# Tuning a minibinder against a nematode glycine cleavage H protein

The target is the glycine cleavage system H protein of Meloidogyne, the root-knot nematodes. Its site spans strands, loops and a helical stretch, mixing hydrophobic side chains with charged ones.

Target sequence: MFRSIRALNATICPTLNSNWTLQRIAQNERNCFRQFSFTSKVEDRYYTKKHEWIELEKHVKGEIGTVGITDFAQQSLGDVVYVELPEVGTKLAKDDTAGAIESVKAASDLYSPMTGEVVELNAEVQDKPQLVNKSCFEKGWLYKLKIVDPSELSQLMDEKTYEEYEASESNS

Starting minibinder, 75 residues: NETIRIAKRKLARYMRRYGVLEAEEYRLERLAKNGSEEAKAALRRAQIAVYKQEMRMENLEQLLAELEREAREAQ

Here is the predicted structure of the unmutated complex.
Amino acid sequence: MFRSIRALNATICPTLNSNWTLQRIAQNERNCFRQFSFTSKVEDRYYTKKHEWIELEKHVKGEIGTVGITDFAQQSLGDVVYVELPEVGTKLAKDDTAGAIESVKAASDLYSPMTGEVVELNAEVQDKPQLVNKSCFEKGWLYKLKIVDPSELSQLMDEKTYEEYEASESNS
Amino acid sequence: NETIRIAKRKLARYMRRYGVLEAEEYRLERLAKNGSEEAKAALRRAQIAVYKQEMRMENLEQLLAELEREAREAQ
């Protein structure tokens, strides 16, 4: 039984794998159907060149999005030991410094992916910073941001564009 | 191992910074005793900085203990 969240998070759906318990599932669709029933919201993830992401569902002013760092970023940092997050109520412009992440070998600033107001912090990550390494897209989210200007999404990358960007930086 | 060596160096740096922050907190404690609201606010910020540095050290100590245990078990 693998609740391996990364696999579930990163790919999904078509998989089923597999192990994923069977088929009940025989038809991929049936097992997937049940998984989809538990995740009725459809969220899109957008990325910055600084290796941060924001997830949004409706893409409208006032929507609350979830912010974190990518798998590439957490791998590059190594074992995270401390996360400095902004205070709830902080108003951030796009690309403002929001905080920092410290690891054994490095430290990196956090930058807001969009203009908005911080409405929630992830207390689990402040208590267990290793969640950023183990579950960067799920339990390792950092803060939630109430966005002000949805048009800023056109400046962010979707997953496909980010994968191309990430590959080009690795080849440097 | 190299990761353990780097973690130990970082812990030593965290410990030196902790000492600097404690000394500043102590100095501000005396100033805030009969001081202005600005002095009391500065003390609160120093207390928070000490607390945050303690968390960094505790997290790194826990990680280092785990790395060292894993290294012994891998022999």

The target's strands supply Val81, Tyr82, Glu84, Glu102 and Ser103. Its loops add Asp79, Val104 and Lys105, and the helical part includes Pro129, Gln130 and Lys134. The binder faces this surface with two helices.

Every structure and binding outcome here is a computer prediction, with nothing measured in the lab. Each mutant is built on the best design so far.

## 1. Tyrosine 14 to leucine, leucine 63 to lysine

On binder helix 1, Tyr14 rests against the target's Val81 and hydrogen bonds to its Glu102. On helix 2, Leu63 lies against the target's Asp79. The predicted interaction loses much of its strength against the starting design.

No reliable pose emerges. Leucine cannot make tyrosine's hydrogen bond, and lysine adds a charge, but either mutation could be responsible.

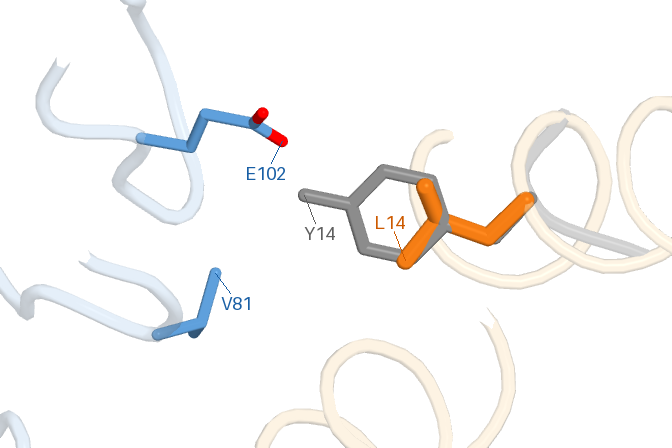
Tyrosine 14 to leucine, overlaid on the earlier pose, with the old side chain gray, the new one orange, and target Val81 and Glu102 blue. In every panel, a dashed line is a polar contact in that particular model; the description keeps to bonds found in a majority of the models.

## 2. Tyrosine 14 to proline

Here only the binder's Tyr14 changes, the partner of target Val81 and Glu102. Predicted binding comes out far weaker than for the starting design.

The binder cannot be placed with confidence. Proline lacks both the aromatic ring and the hydroxyl, and probably disturbs the helix too.

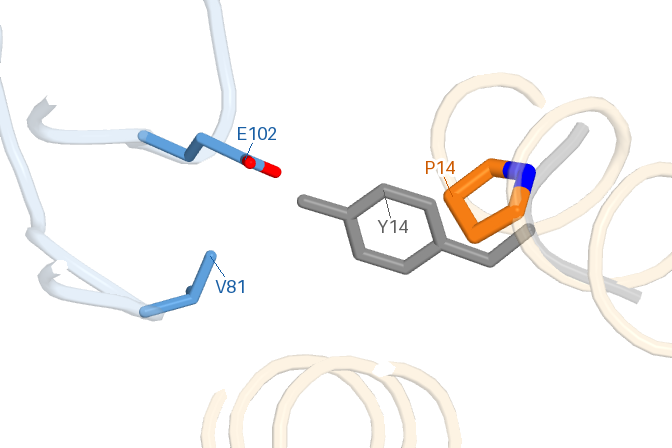
Tyrosine 14 to proline, overlaid on the earlier pose, with target Val81 and Glu102.

## 3. Leucine 60 to methionine

Leu60, on binder helix 2, sits against the target's Val81. The computed outcome is a wash, and the starting design stays.

Methionine reaches both Val81 and Val104 on the target. One sizeable hydrophobic side chain seems to stand in for another, with no evident benefit from the added contact.

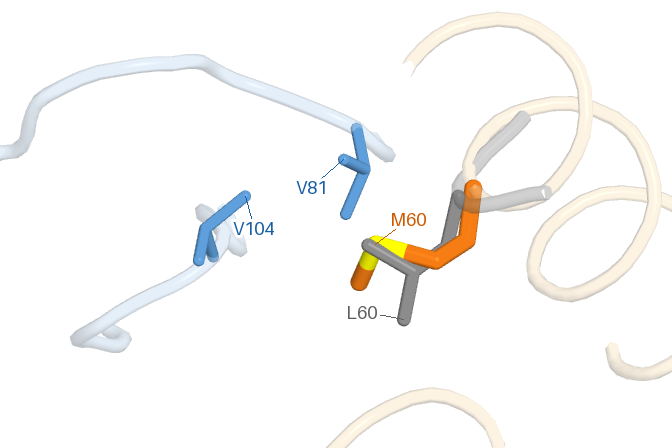
Leucine 60 to methionine, with target Val81 and Val104.

## 4. Threonine 3 to arginine

Thr3, early in binder helix 1, only grazes the target's Val104. With arginine there, the modelled interaction is reinforced, and this becomes the best design so far.

Arg3 forms a salt bridge with the target's Asp79, a likely source of the gain. The pose also shifts: binder Glu66 gains a hydrogen bond to target Gln130, while binder Lys10 lets go of target Ser103.

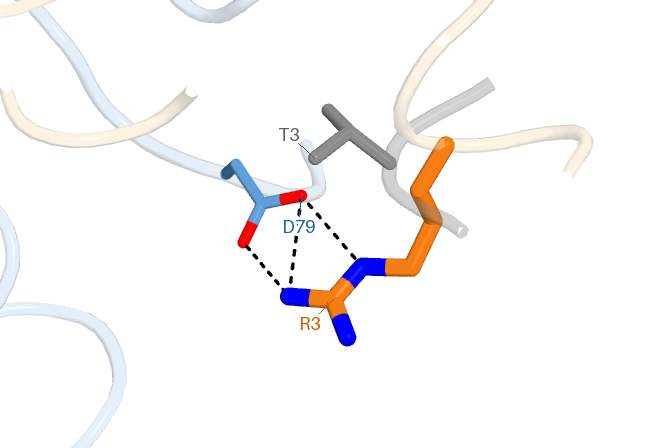
Threonine 3 to arginine, with target Asp79.

## 5. Isoleucine 6 to leucine

Ile6, on binder helix 1, leans on the target's Val104. The mutant is predicted to engage the target far more tightly than the best design so far, so Leu6 is carried forward with Arg3.

Leucine meets the same valine. Binder Lys10 regains its hydrogen bond to the target's Ser103 backbone, while binder Leu60 eases off target Val81 and binder Glu66 releases target Gln130. Leucine branches farther from the backbone and suits helices better, which may help seat this one.

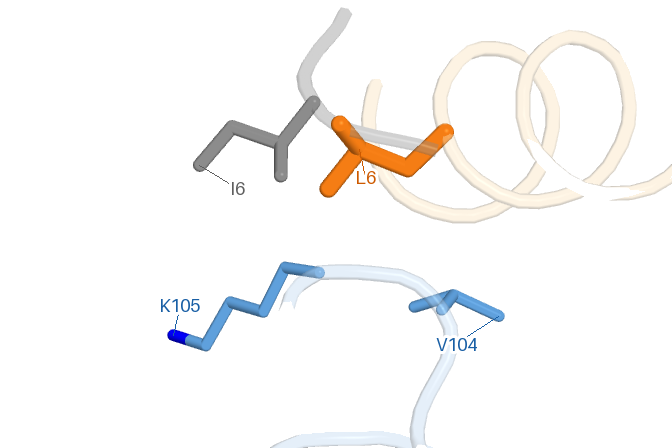
Isoleucine 6 to leucine, with target Val104 and Lys105.

## 6. Glutamate 58 to tyrosine, glutamate 61 to methionine

Neither glutamate on binder helix 2 has a lasting contact with the target. By prediction, the mutant plausibly binds about as well as the best design so far, and it is not kept.

The new side chains find no steady partners either, which may explain the tie. The pose shifts, bringing binder Leu60 back against target Val81.

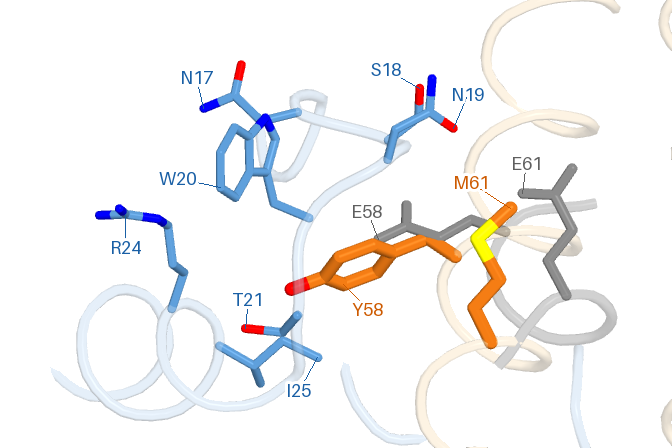
Glutamate 58 to tyrosine and glutamate 61 to methionine, with target Asn17 through Thr21, Arg24 and Ile25.

## 7. Leucine 60 to threonine

In the best design so far, Leu60 only brushes the target's Val81 and Val104. The mutant's predicted interaction loses a great deal of strength.

There is no dependable pose, and such light contacts hardly explain so large a loss. Perhaps, among its present neighbors, small polar threonine leaves a gap that leucine or methionine can fill.

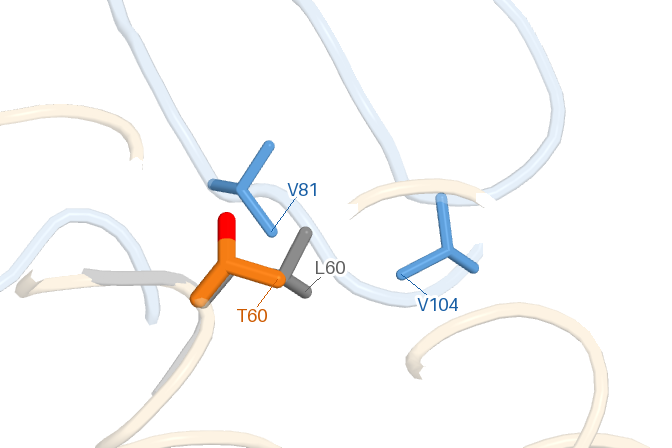
Leucine 60 to threonine, overlaid on the earlier pose, with target Val81 and Val104.

## 8. Tyrosine 14 to arginine

The binder's Tyr14 still touches target Val81 and hydrogen bonds to target Glu102. With arginine, computed binding comes out far weaker than for the best design so far.

Arginine could in principle pair with glutamate, yet no convincing pose appears. The site seems to prefer tyrosine's combination of a ring for packing and a hydroxyl for bonding.

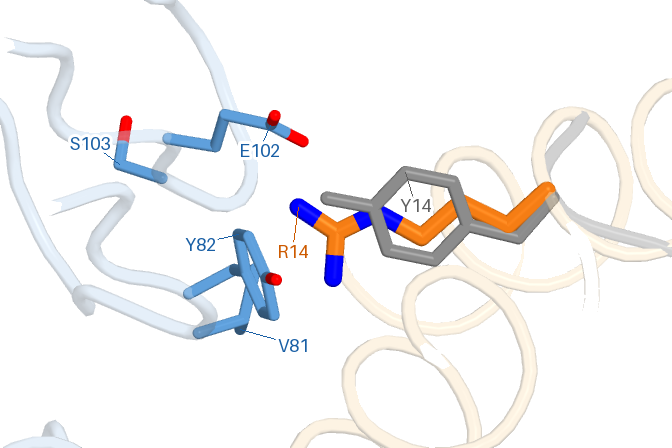
Tyrosine 14 to arginine, overlaid on the earlier pose, with target Val81, Tyr82, Glu102 and Ser103.

## 9. Lysine 10 to aspartate

Lys10, on binder helix 1, hydrogen bonds to the target's Ser103 backbone and lies along its Val104. The predicted outcome, relative to the best design so far, is a large loss.

The binder's placement becomes uncertain. Aspartate is probably too short and polar to cover the valine, and it brings negative charge to an already acidic site.

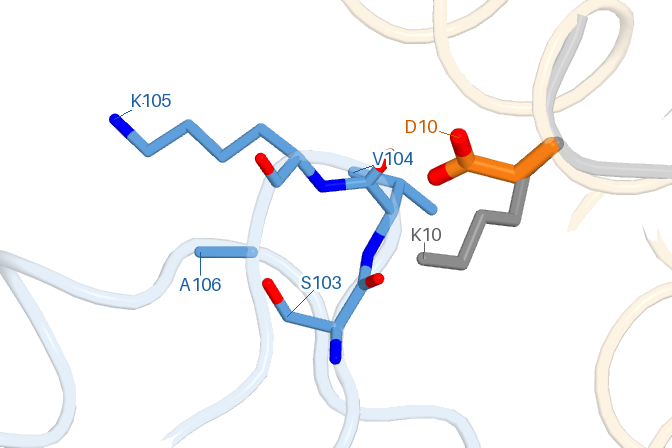
Lysine 10 to aspartate, overlaid on the earlier pose, with target Ser103, Val104, Lys105 and Ala106.

## 10. Glutamate 61 to threonine

The binder's Glu61 has no regular partner on the target. With threonine in its place, the modelled interaction is undermined.

Thr61 has no partner either, though the pose shifts and binder Glu66 hydrogen bonds to target Gln130. The contacts do not explain the loss; threonine may simply suit the helix less well than glutamate or methionine.

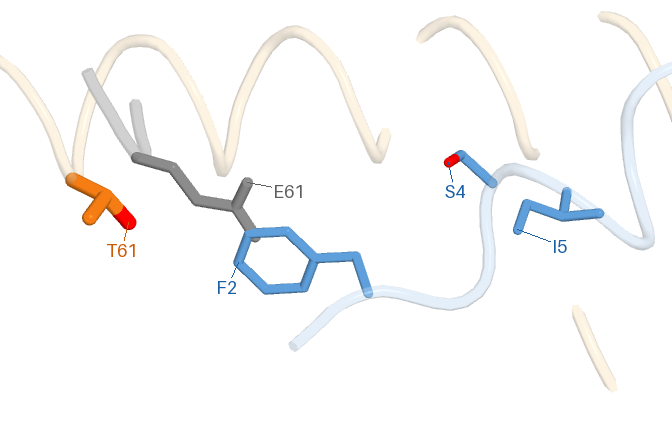
Glutamate 61 to threonine, with target Phe2, Ser4 and Ile5.

## 11. Valine 50 to histidine, leucine 63 to histidine

On binder helix 2, Val50 makes no sustained target contact, while Leu63 now rests against target Asp79 and Gln130. The mutant is expected to engage far less tightly than the best design so far.

No trustworthy pose results. Losing Leu63's packing is a plausible cause, but the two mutations cannot be separated here.

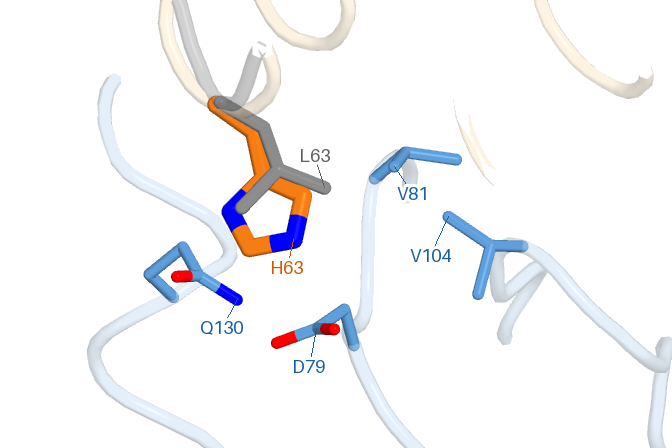
Leucine 63 to histidine, overlaid on the earlier pose, with target Asp79, Val81, Val104 and Gln130.

## 12. Tyrosine 51 to isoleucine

Tyr51, on binder helix 2, does not consistently touch the target. As modelled, the mutant plausibly binds worse than the best design so far.

Ile51 makes no steady contact either, but the pose shifts and binder Leu6 leaves target Val104. The effect therefore looks indirect.

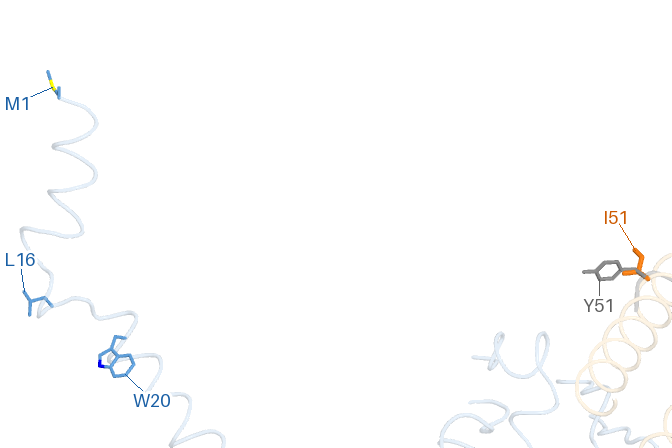
Tyrosine 51 to isoleucine, with target Met1, Leu16 and Trp20.

## 13. Arginine 3 to asparagine, lysine 10 to isoleucine

The binder's Arg3 pairs with target Asp79, and its Lys10 contacts target Ser103 and Val104. The predicted interaction loses much of its strength against the best design so far.

The pose is unresolved. Asparagine cannot form a salt bridge and isoleucine's side chain cannot hydrogen bond, so either or both may matter.

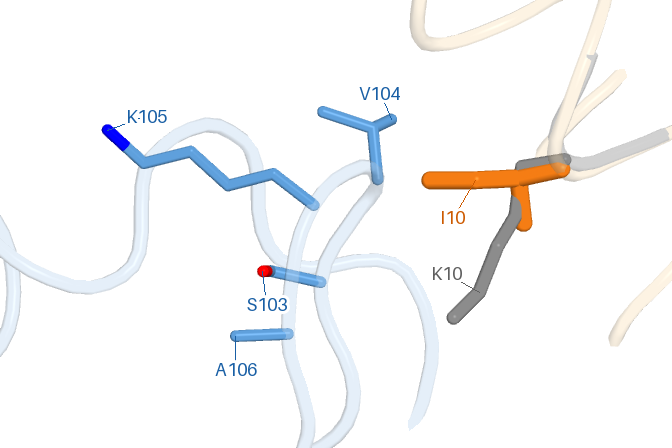
Lysine 10 to isoleucine, overlaid on the earlier pose, with target Ser103, Val104, Lys105 and Ala106.

## 14. Leucine 63 to alanine

The binder's Leu63 sits against target Asp79 and Gln130. With alanine, predicted binding comes out far weaker than for the best design so far.

Ala63 merely skims target Val81. Binder Ala7 and Lys10 gain packing against target Val104 and Ser103, respectively, but binder Leu6 loses that valine and binder Glu66 loses its salt bridge to target Lys134. Leucine's bulk probably helps position both helices.

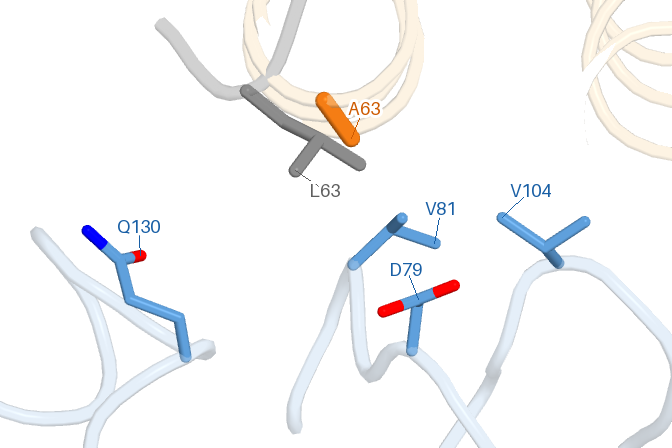
Leucine 63 to alanine, with target Asp79, Val81, Val104 and Gln130.

## 15. Lysine 10 to leucine, leucine 60 to threonine

The binder's Lys10 bonds to the target's Ser103 backbone and touches its Val104, while binder Leu60 lightly contacts target Val81 and Val104. The computed outcome is a gain, and both mutations join the best design so far.

Leu10 gives up the hydrogen bond but covers both target valines, and Thr60 just grazes Val81. Since Thr60 alone is strongly unfavorable in mutant 7, Leu10 appears to make the difference, perhaps by supplying the hydrophobic bulk that position 60 gives up. Leu10 is not tested alone.

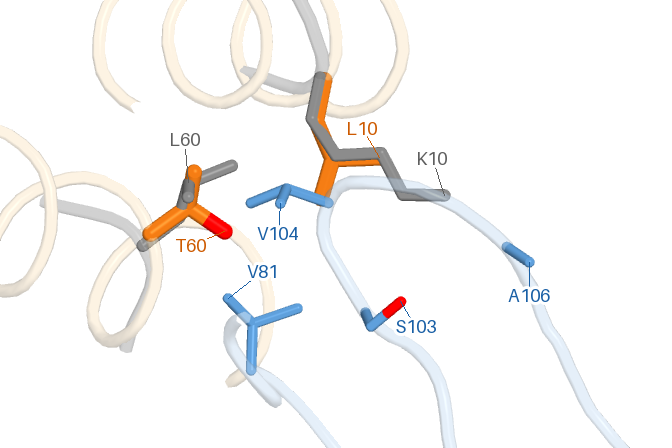
Lysine 10 to leucine and leucine 60 to threonine, with target Val81, Ser103, Val104 and Ala106.

## 16. Arginine 56 to asparagine

Arg56, on binder helix 2, lies against target Tyr82 and Glu102, forming a salt bridge with the latter. The mutation severely undermines the predicted interaction.

Asn56 keeps only the tyrosine contact. The pose shifts, with binder Lys52 leaving target Tyr82 and binder Leu63 meeting target Gln130. Asparagine likely lacks the reach and charge to hold the glutamate.

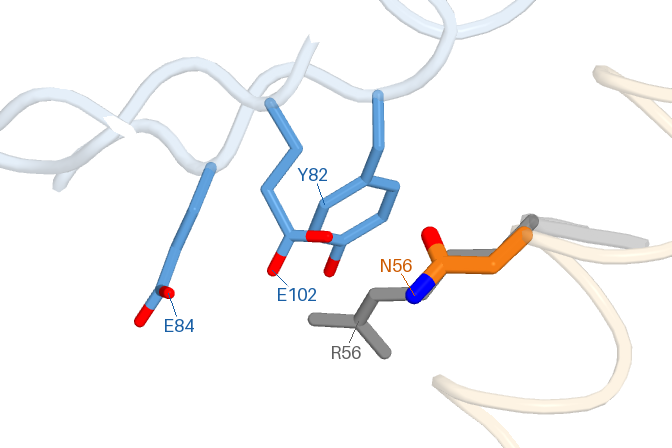
Arginine 56 to asparagine, with target Tyr82, Glu84 and Glu102.

## 17. Arginine 3 to lysine

The binder's Arg3 forms a salt bridge with target Asp79. The mutant is predicted to engage far less tightly than the best design so far.

Lys3 keeps the charge but scarcely meets the aspartate. Arginine's longer reach and broad, hydrogen-bonding guanidinium group seem to matter here.

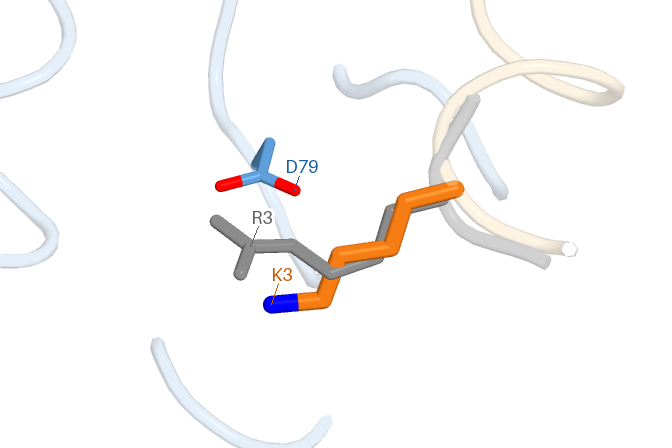
Arginine 3 to lysine, with target Asp79.

## What this target wants from a binder

The best design overall is mutant 15, predicted to bind far better than the start. It carries threonine 3 to arginine, isoleucine 6 to leucine, lysine 10 to leucine and leucine 60 to threonine.

Final sequence: NERIRLAKRLLARYMRRYGVLEAEEYRLERLAKNGSEEAKAALRRAQIAVYKQEMRMENTEQLLAELEREAREAQ

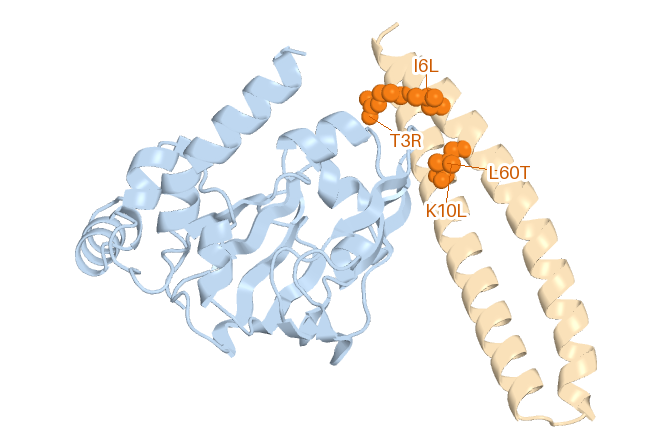
The final complex, with the target pale blue, the binder pale orange, and side chains that differ from the start as orange spheres.

On binder helix 1, the predictions favor leucine at 6 against target Val104 and Lys105, and leucine at 10 (tested with Thr60) across target Val81 and Val104. Flanking these, they favor arginine at 3 for target Asp79 and tyrosine at 14 for target Val81 and Glu102.

On helix 2, they favor long, positive arginine at 56 for target Tyr82 and Glu102, and bulky, nonpolar leucine at 63 beside target Asp79. Other binder residues, never varied, complete the modelled interface: Lys52 meets target Tyr82 and Glu84, Met55 meets target Tyr82, Asn59 meets target Val81 and Pro129, and Glu66 pairs with target Lys134.

The predictions argue against replacing the binder's Tyr14, shortening its Arg56 or Leu63, or placing lysine at 3 or aspartate at 10. Threonine at 60 fares well only alongside Leu10. Even without direct contacts, isoleucine at 51 and threonine at 61, both branched close to the backbone, weaken predicted binding.